A tryptophan in the N-terminal loop marks this site on a DUF2442 domain-containing protein from Treponema, a surface of mixed aromatic and charged residues. Nothing was measured in a lab: all structures and outcomes were computed predictions.

Target: MFKWAVTAVQPNPDFTLLITFAKGKKRLFDCKTIFNRKYAERLKDIDFFMKAKADHQTVMWTEDLDISPEFLYENSVKVK

Starting 69-residue minibinder: ETYDVIMRNATPEQVEAIKAALTAEGLEYSVDGNTVTATVEAEDDPKIFMGKEERAARDIAYKFNVRIQ

A model of the two together, with the target as the first chain:
Amino acid sequence: MFKWAVTAVQPNPDFTLLITFAKGKKRLFDCKTIFNRKYAERLKDIDFFMKAKADHQTVMWTEDLDISPEFLYENSVKVK
Amino acid sequence: ETYDVIMRNATPEQVEAIKAALTAEGLEYSVDGNTVTATVEAEDDPKIFMGKEERAARDIAYKFNVRIQ
């Protein structure tokens, strides 16, 4: 299992994701940092954003909308 | 446009299993020795967003515990 494999996610109402990676490591990703991307447009809807799930070892909203686990890992901050 | 998912250092048995799985997913690939390269449709921001094809190829690499480049 790669270090950036996502095992769990908790979406928050402030558009952050609390992500559990391999070995139980937790990191917080601020999704607003990618809101300028065309493919992130649906994520600006808080009700849709809050439906995030851990699937396929990453964070996924639909079959057509997920975020690279490497990107999530590298652009998040540690949570103690 | 397309993106390459490069699976390196596969054993001969893993190469055959990866080929079968890629074929089952309808993904185009090439083999060079111990390296299997799946060519997939890229999203505009492939470092941030994965498409269905890239996700399927990565799932195959993870299933067989083969390194992705």

Below, positions refer to the binder, and names such as W4 to the target unless marked otherwise. Each candidate was built on the incumbent, the best design up to that point.

## Candidate 1

The substitutions were E to K at position 43 and R to L at position 67, both in loops. The start had no reliable pose from which to read contacts. With both in place, the binder was predicted to outperform the start, and it became the incumbent. The lysine lay against Y39 and hydrogen-bonded to the D64 backbone, while the leucine grazed F2. Removing a negative charge near D64 may have helped, though neither substitution was tested alone.

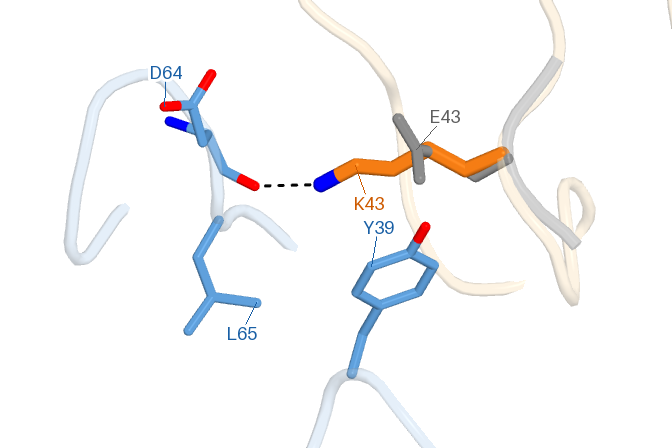
E to K at position 43 beside target Y39, D64 and L65, with the old side chain gray, the new one orange and the target blue. Dashes in these pictures mark polar contacts in a single prediction; only those that persist from model to model count as bonds in the text.

## Candidate 2

R to K at position 58, in helix 2, replaced an arginine salt-bridged to E70. When it was introduced, predicted binding was essentially unchanged, and the incumbent stayed. Lysine kept the bridge, so either cation apparently served, although binder R55 lost its packing against E63.

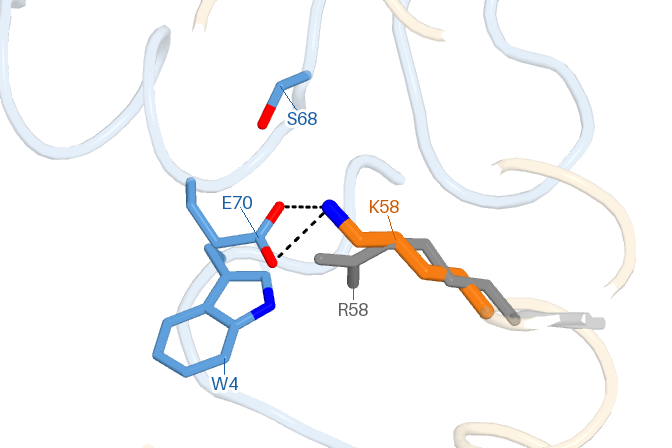
R to K at position 58, with target W4, S68 and E70.

## Candidate 3

K to H at position 47 changed a loop residue that only brushed S68 and F71. This candidate was modelled to bind much like the incumbent and was not kept. Histidine was just as peripheral, which probably explained the indifference.

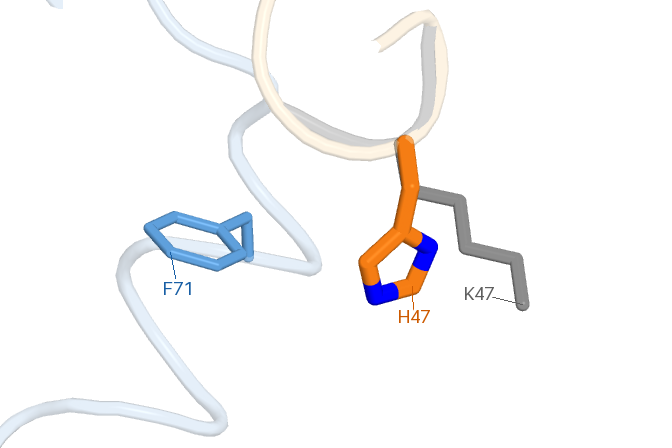
K to H at position 47, with target F71.

## Candidate 4

This combined I to L at position 48, K to R at position 52 and R to S at position 58. The loop isoleucine had rested on I34, R37 and F71, its backbone bonded to S68; the lysine had contacted E63 and paired with D64, and the arginine with E70. Against the incumbent, the set lowered predicted affinity and was dropped. No reliable pose remained. Altered packing or the lost positive charge could each have been responsible.

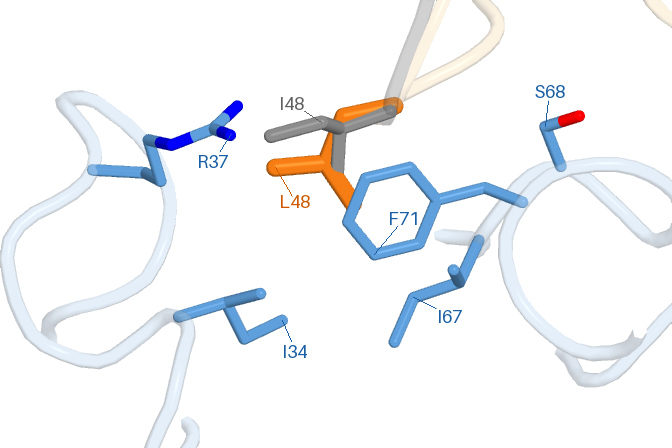
I to L at position 48, with target I34, R37, I67, S68 and F71.

## Candidate 5

The substitutions were A to L at position 10, K to H at position 47 and E to R at position 54. Only the lysine had consistently reached the target, and faintly. With all three, the binder was predicted to outperform the incumbent and replaced it.

The new side chains added no contacts, but the interface shifted. Binder G51 gained a backbone hydrogen bond to D66, binder R55 settled against D66, and binder Y62 hydrogen-bonded to W4. Binder M50 left D66 and P69, and binder K52 lost its bridge to D64. The benefit was presumably indirect, perhaps from a more positive helix 2 near an acidic target loop.

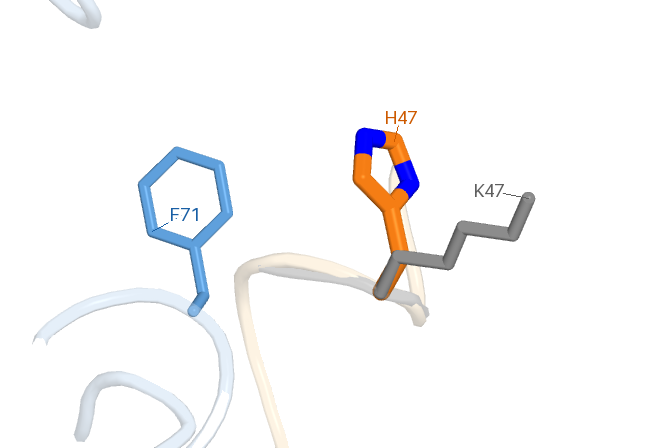
K to H at position 47, with target F71.

## Candidate 6

K to R at position 52 came with Y to R at position 62. The lysine had paired with E63; the tyrosine had leaned on F2 and hydrogen-bonded to W4 and E70. When both were introduced, predicted binding weakened, and they were discarded. Arginine 52 scarcely reached E63 and D64, while arginine 62 kept F2 but bonded to Q57 instead. Contacts at positions 43 to 45 also rearranged. Losing either the salt bridge or the tyrosine's bonds plausibly contributed.

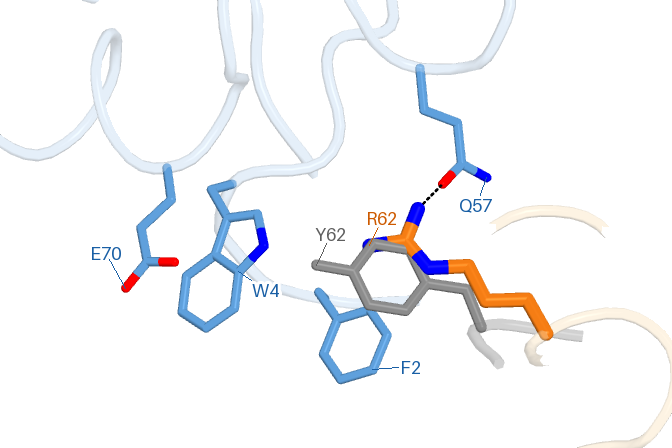
Y to R at position 62, with target F2, W4, Q57 and E70.

## Candidate 7

R to F at position 55 replaced a helix 2 arginine that lay against H56, M60 and D66, hydrogen-bonded to the E63 backbone and salt-bridged to D66. This candidate was modelled to bind far more loosely and was rejected. It had no dependable pose, probably because phenylalanine could supply neither the charge nor the hydrogen bond.

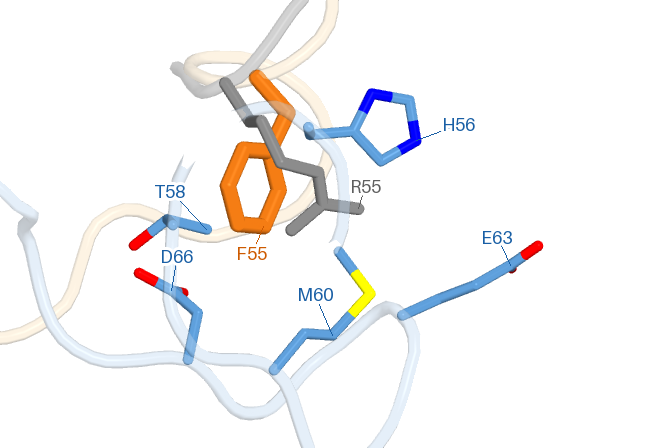
R to F at position 55, with target H56, T58, M60, E63 and D66.

## Candidate 8

I to L at position 48 was paired with R to L at position 58. The isoleucine still sat on I34, R37 and F71, but the arginine now only skimmed target T58 and P69. Relative to the incumbent, the pair sharply lowered predicted affinity and was dropped. The pose became uncertain. Isoleucine's branching may have mattered, but as in candidate 4, position 58 changed too.

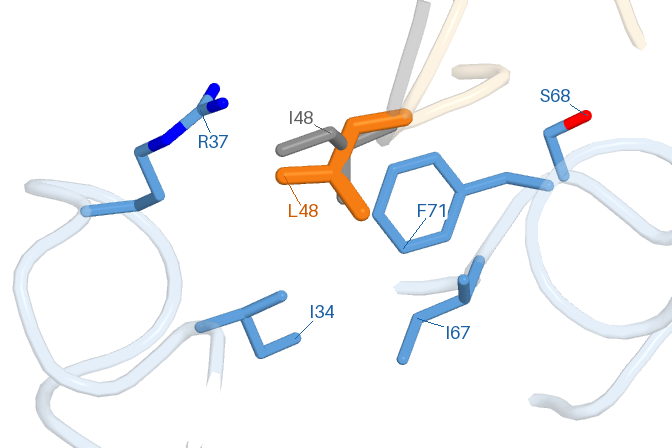
I to L at position 48, with target I34, R37, I67, S68 and F71.

## Candidate 9

The substitutions were K to F at position 43 and D to Y at position 44. Both old residues had touched Y39, the lysine also bonding to the D64 backbone and the aspartate pairing with K38. With these in place, the binder was predicted to underperform the incumbent, which stayed. Phenylalanine found no stable contact and tyrosine only grazed K38 and Y39, so the rings apparently surrendered polar bonds for little packing.

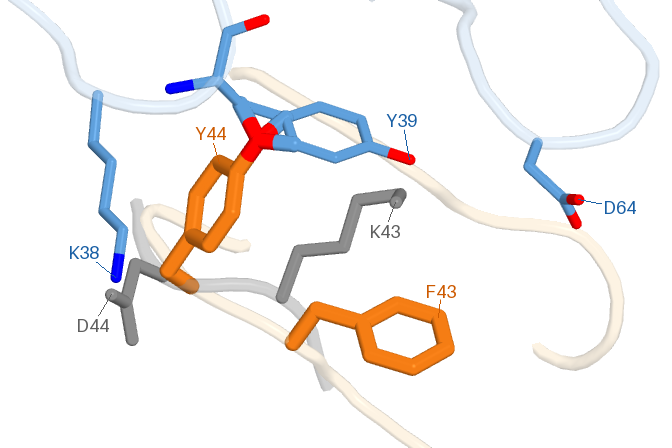
K to F at position 43 and D to Y at position 44, with target K38, Y39 and D64.

## Candidate 10

This combined D to Y at position 44, D to W at position 45 and K to R at position 52. The old residues had salt-bridged to K38, R37 and E63, respectively. When the three were introduced, predicted binding weakened, and none was kept. Tyrosine rested on Y39 and tryptophan on R37, while arginine hardly reached E63 and D64. Packing seemingly could not repay the lost bridges.

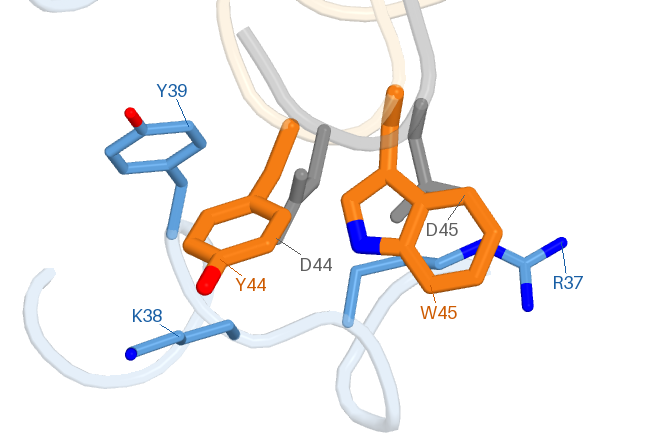
D to Y at position 44 and D to W at position 45, with target R37, K38 and Y39.

## Candidate 11

R to H at position 55 exchanged the arginine bonded to D66 and the E63 backbone for a polar ring. The candidate was modelled to bind far more loosely and was rejected. No reliable pose emerged; histidine, shorter and mostly neutral, probably could not span both partners.

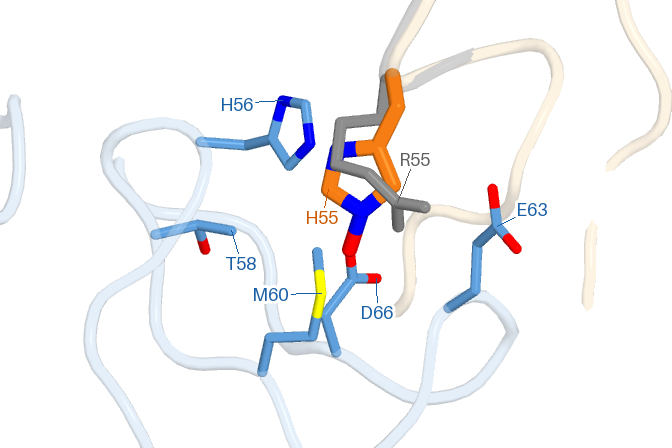
R to H at position 55, with target H56, T58, M60, E63 and D66.

## Candidate 12

R to K at position 58 returned, now replacing an arginine in faint contact with target T58 and P69. With the incumbent as baseline, it raised predicted affinity and was carried forward. Lysine packed against both residues and hydrogen-bonded to the H56 backbone. The substitution had been neutral in candidate 2, so its value apparently depended on the shifted interface.

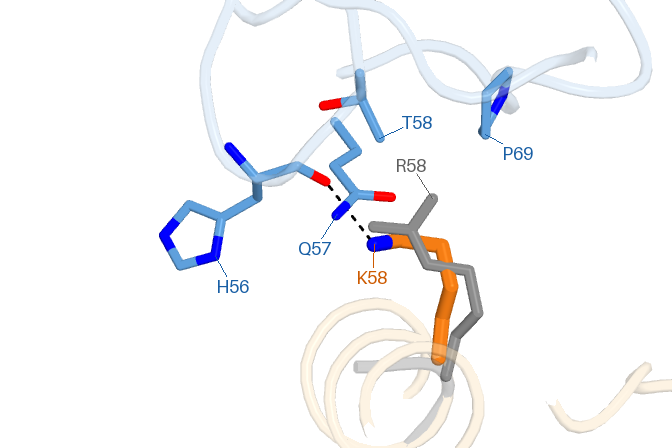
R to K at position 58, with target H56, Q57, T58 and P69.

## Candidate 13

D to E at position 44 and D to E at position 45 lengthened the acids paired with K38 and R37. With both in place, the binder was predicted to outperform the incumbent and succeeded it. Glutamate 45 kept the R37 bridge, but glutamate 44 only brushed K38 and Y39, and binder I48 left I34. These contacts did not explain the gain.

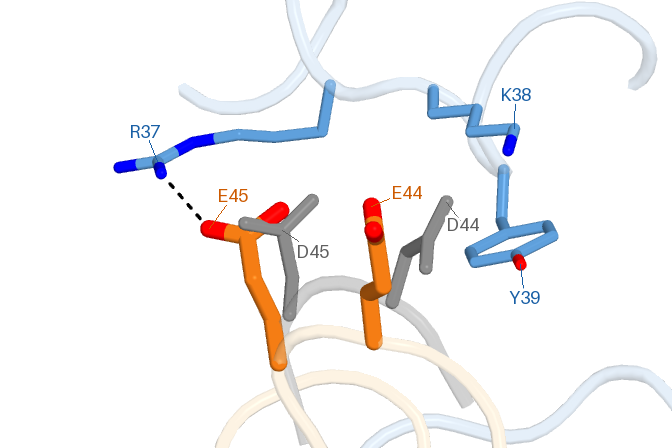
D to E at positions 44 and 45, with target R37, K38 and Y39.

## Candidate 14

R to H at position 55 was tried on the new incumbent, whose arginine retained all its partners. When it was introduced, predicted binding weakened greatly, and it was discarded. The pose was again unreliable, suggesting that the gains elsewhere could not cover for this arginine.

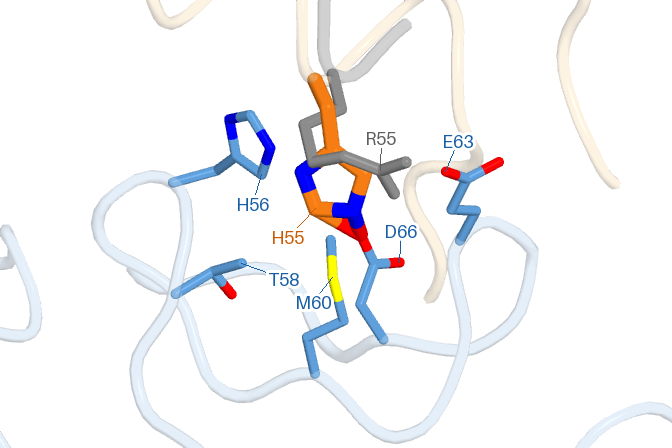
R to H at position 55, with target H56, T58, M60, E63 and D66.

## Candidate 15

D to T at position 59 replaced a helix 2 aspartate that touched and hydrogen-bonded to H56. This candidate was modelled to bind far more loosely and was not kept. Threonine touched H56 without the bond. Binder K58 lost the H56 backbone and P69, while binder M50 gained packing on target T58, D66 and P69. The carboxylate probably helped hold the helix in register.

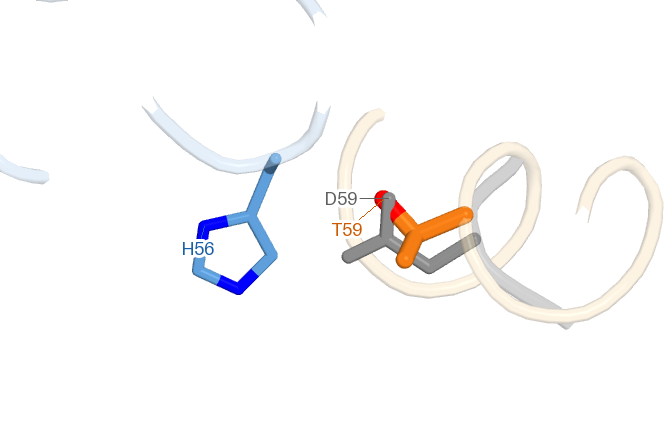
D to T at position 59, with target H56.

## Candidate 16

E to Y at position 44 came with K to Y at position 58. The glutamate had grazed K38 and Y39; the lysine had bonded to the H56 backbone and rested on P69. Against the incumbent, the pair sharply lowered predicted affinity and was dropped. Tyrosine 44 packed on K38 and Y39, tyrosine 58 bonded to E70, and binder M50 gained packing. However, binder F49 left A40 and I67, and binder Y62 lost its bond to W4, suggesting that the added bulk displaced more useful contacts.

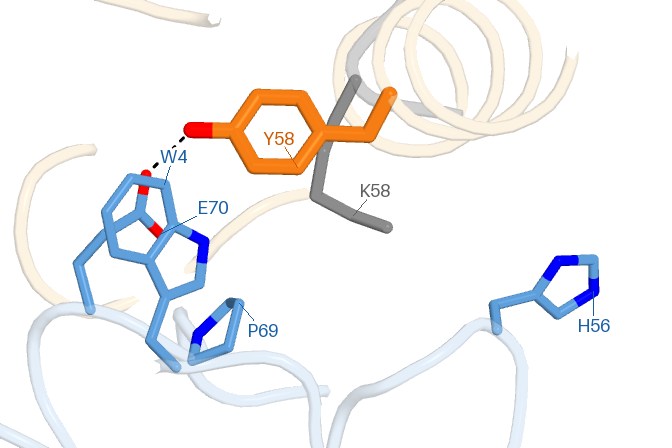
K to Y at position 58, with target W4, H56, P69 and E70.

## Candidate 17

R to I at position 55 put an aliphatic side chain where arginine had contacted H56, M60, E63 and D66. With it in place, the binder was predicted to fall far short of the incumbent, which stayed. It had no trustworthy pose. Like phenylalanine and histidine, isoleucine presumably lacked the necessary reach and positive charge.

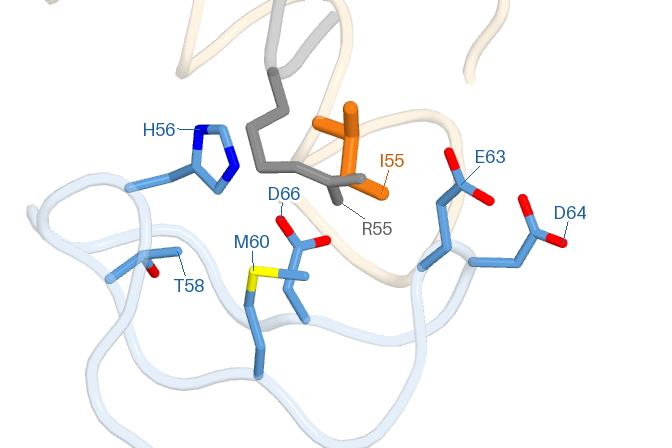
R to I at position 55, laid onto the earlier design's pose, with target H56, T58, M60, E63, D64 and D66.

## Candidate 18

N to H at position 65 changed a loop residue that lightly touched M1 and F2. When it was introduced, predicted binding improved, and it was kept. Histidine packed against F2, and binder H47 gained a backbone hydrogen bond to S68. The ring probably offered F2 a broader surface.

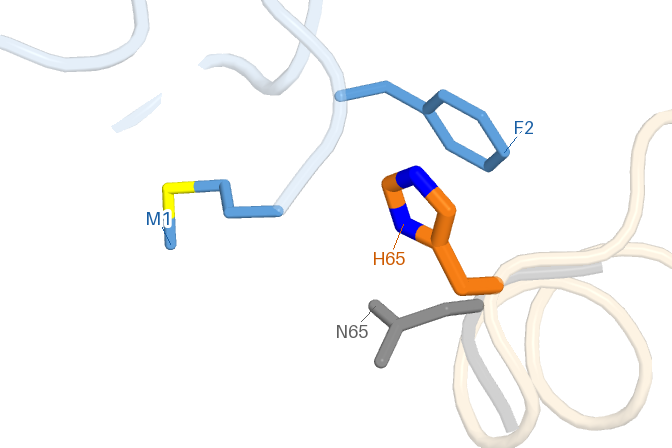
N to H at position 65, with target M1 and F2.

## What the target wants

Candidate 18 was the best overall, with a confident modelled interface and predicted binding far better than the start.

Final design: ETYDVIMRNLTPEQVEAIKAALTAEGLEYSVDGNTVTATVEAKEEPHIFMGKERRAAKDIAYKFHVLIQ

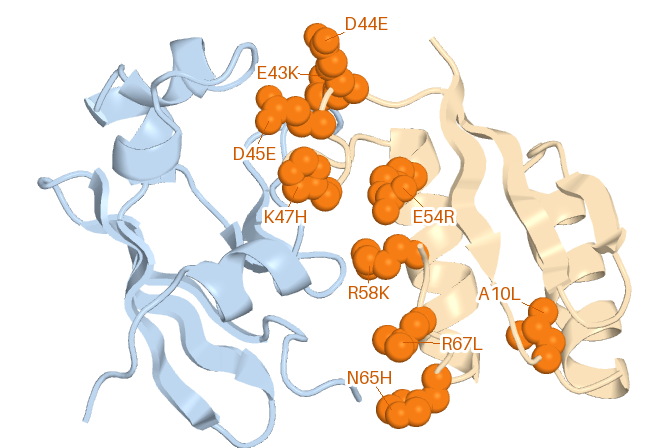
The final complex, with the target pale blue, the binder pale orange and side chains differing from the start as orange spheres.

The predictions favored, most clearly, arginine at position 55 against D66 and the E63 backbone, and aspartate at position 59 bonded to H56. Lysine at position 58 suited the H56 backbone, target T58 and P69.

The backbone of positions 47 to 51 hydrogen-bonded to S68 and D66. Within that loop, isoleucine 48 covered F71, and phenylalanine 49, never varied, nestled among target I34, R37, Y39, A40, L65 and I67. Nearby, the predictions favored lysine at position 43 for Y39 and D64, and glutamates at positions 44 and 45, which in the final model paired with K38 and R37. Target F2 and W4 were covered by a ring or hydrophobic side chain at each of positions 62, 65 and 67: tyrosine, histidine and leucine.

The firmest warnings were against replacing the arginine at position 55 or the aspartate at position 59. Aromatics at positions 43 to 45 or 58, leucine at 48 or 58, serine at 58, and arginine at 52 or 62 were also disfavored, though only ever in combination with other substitutions.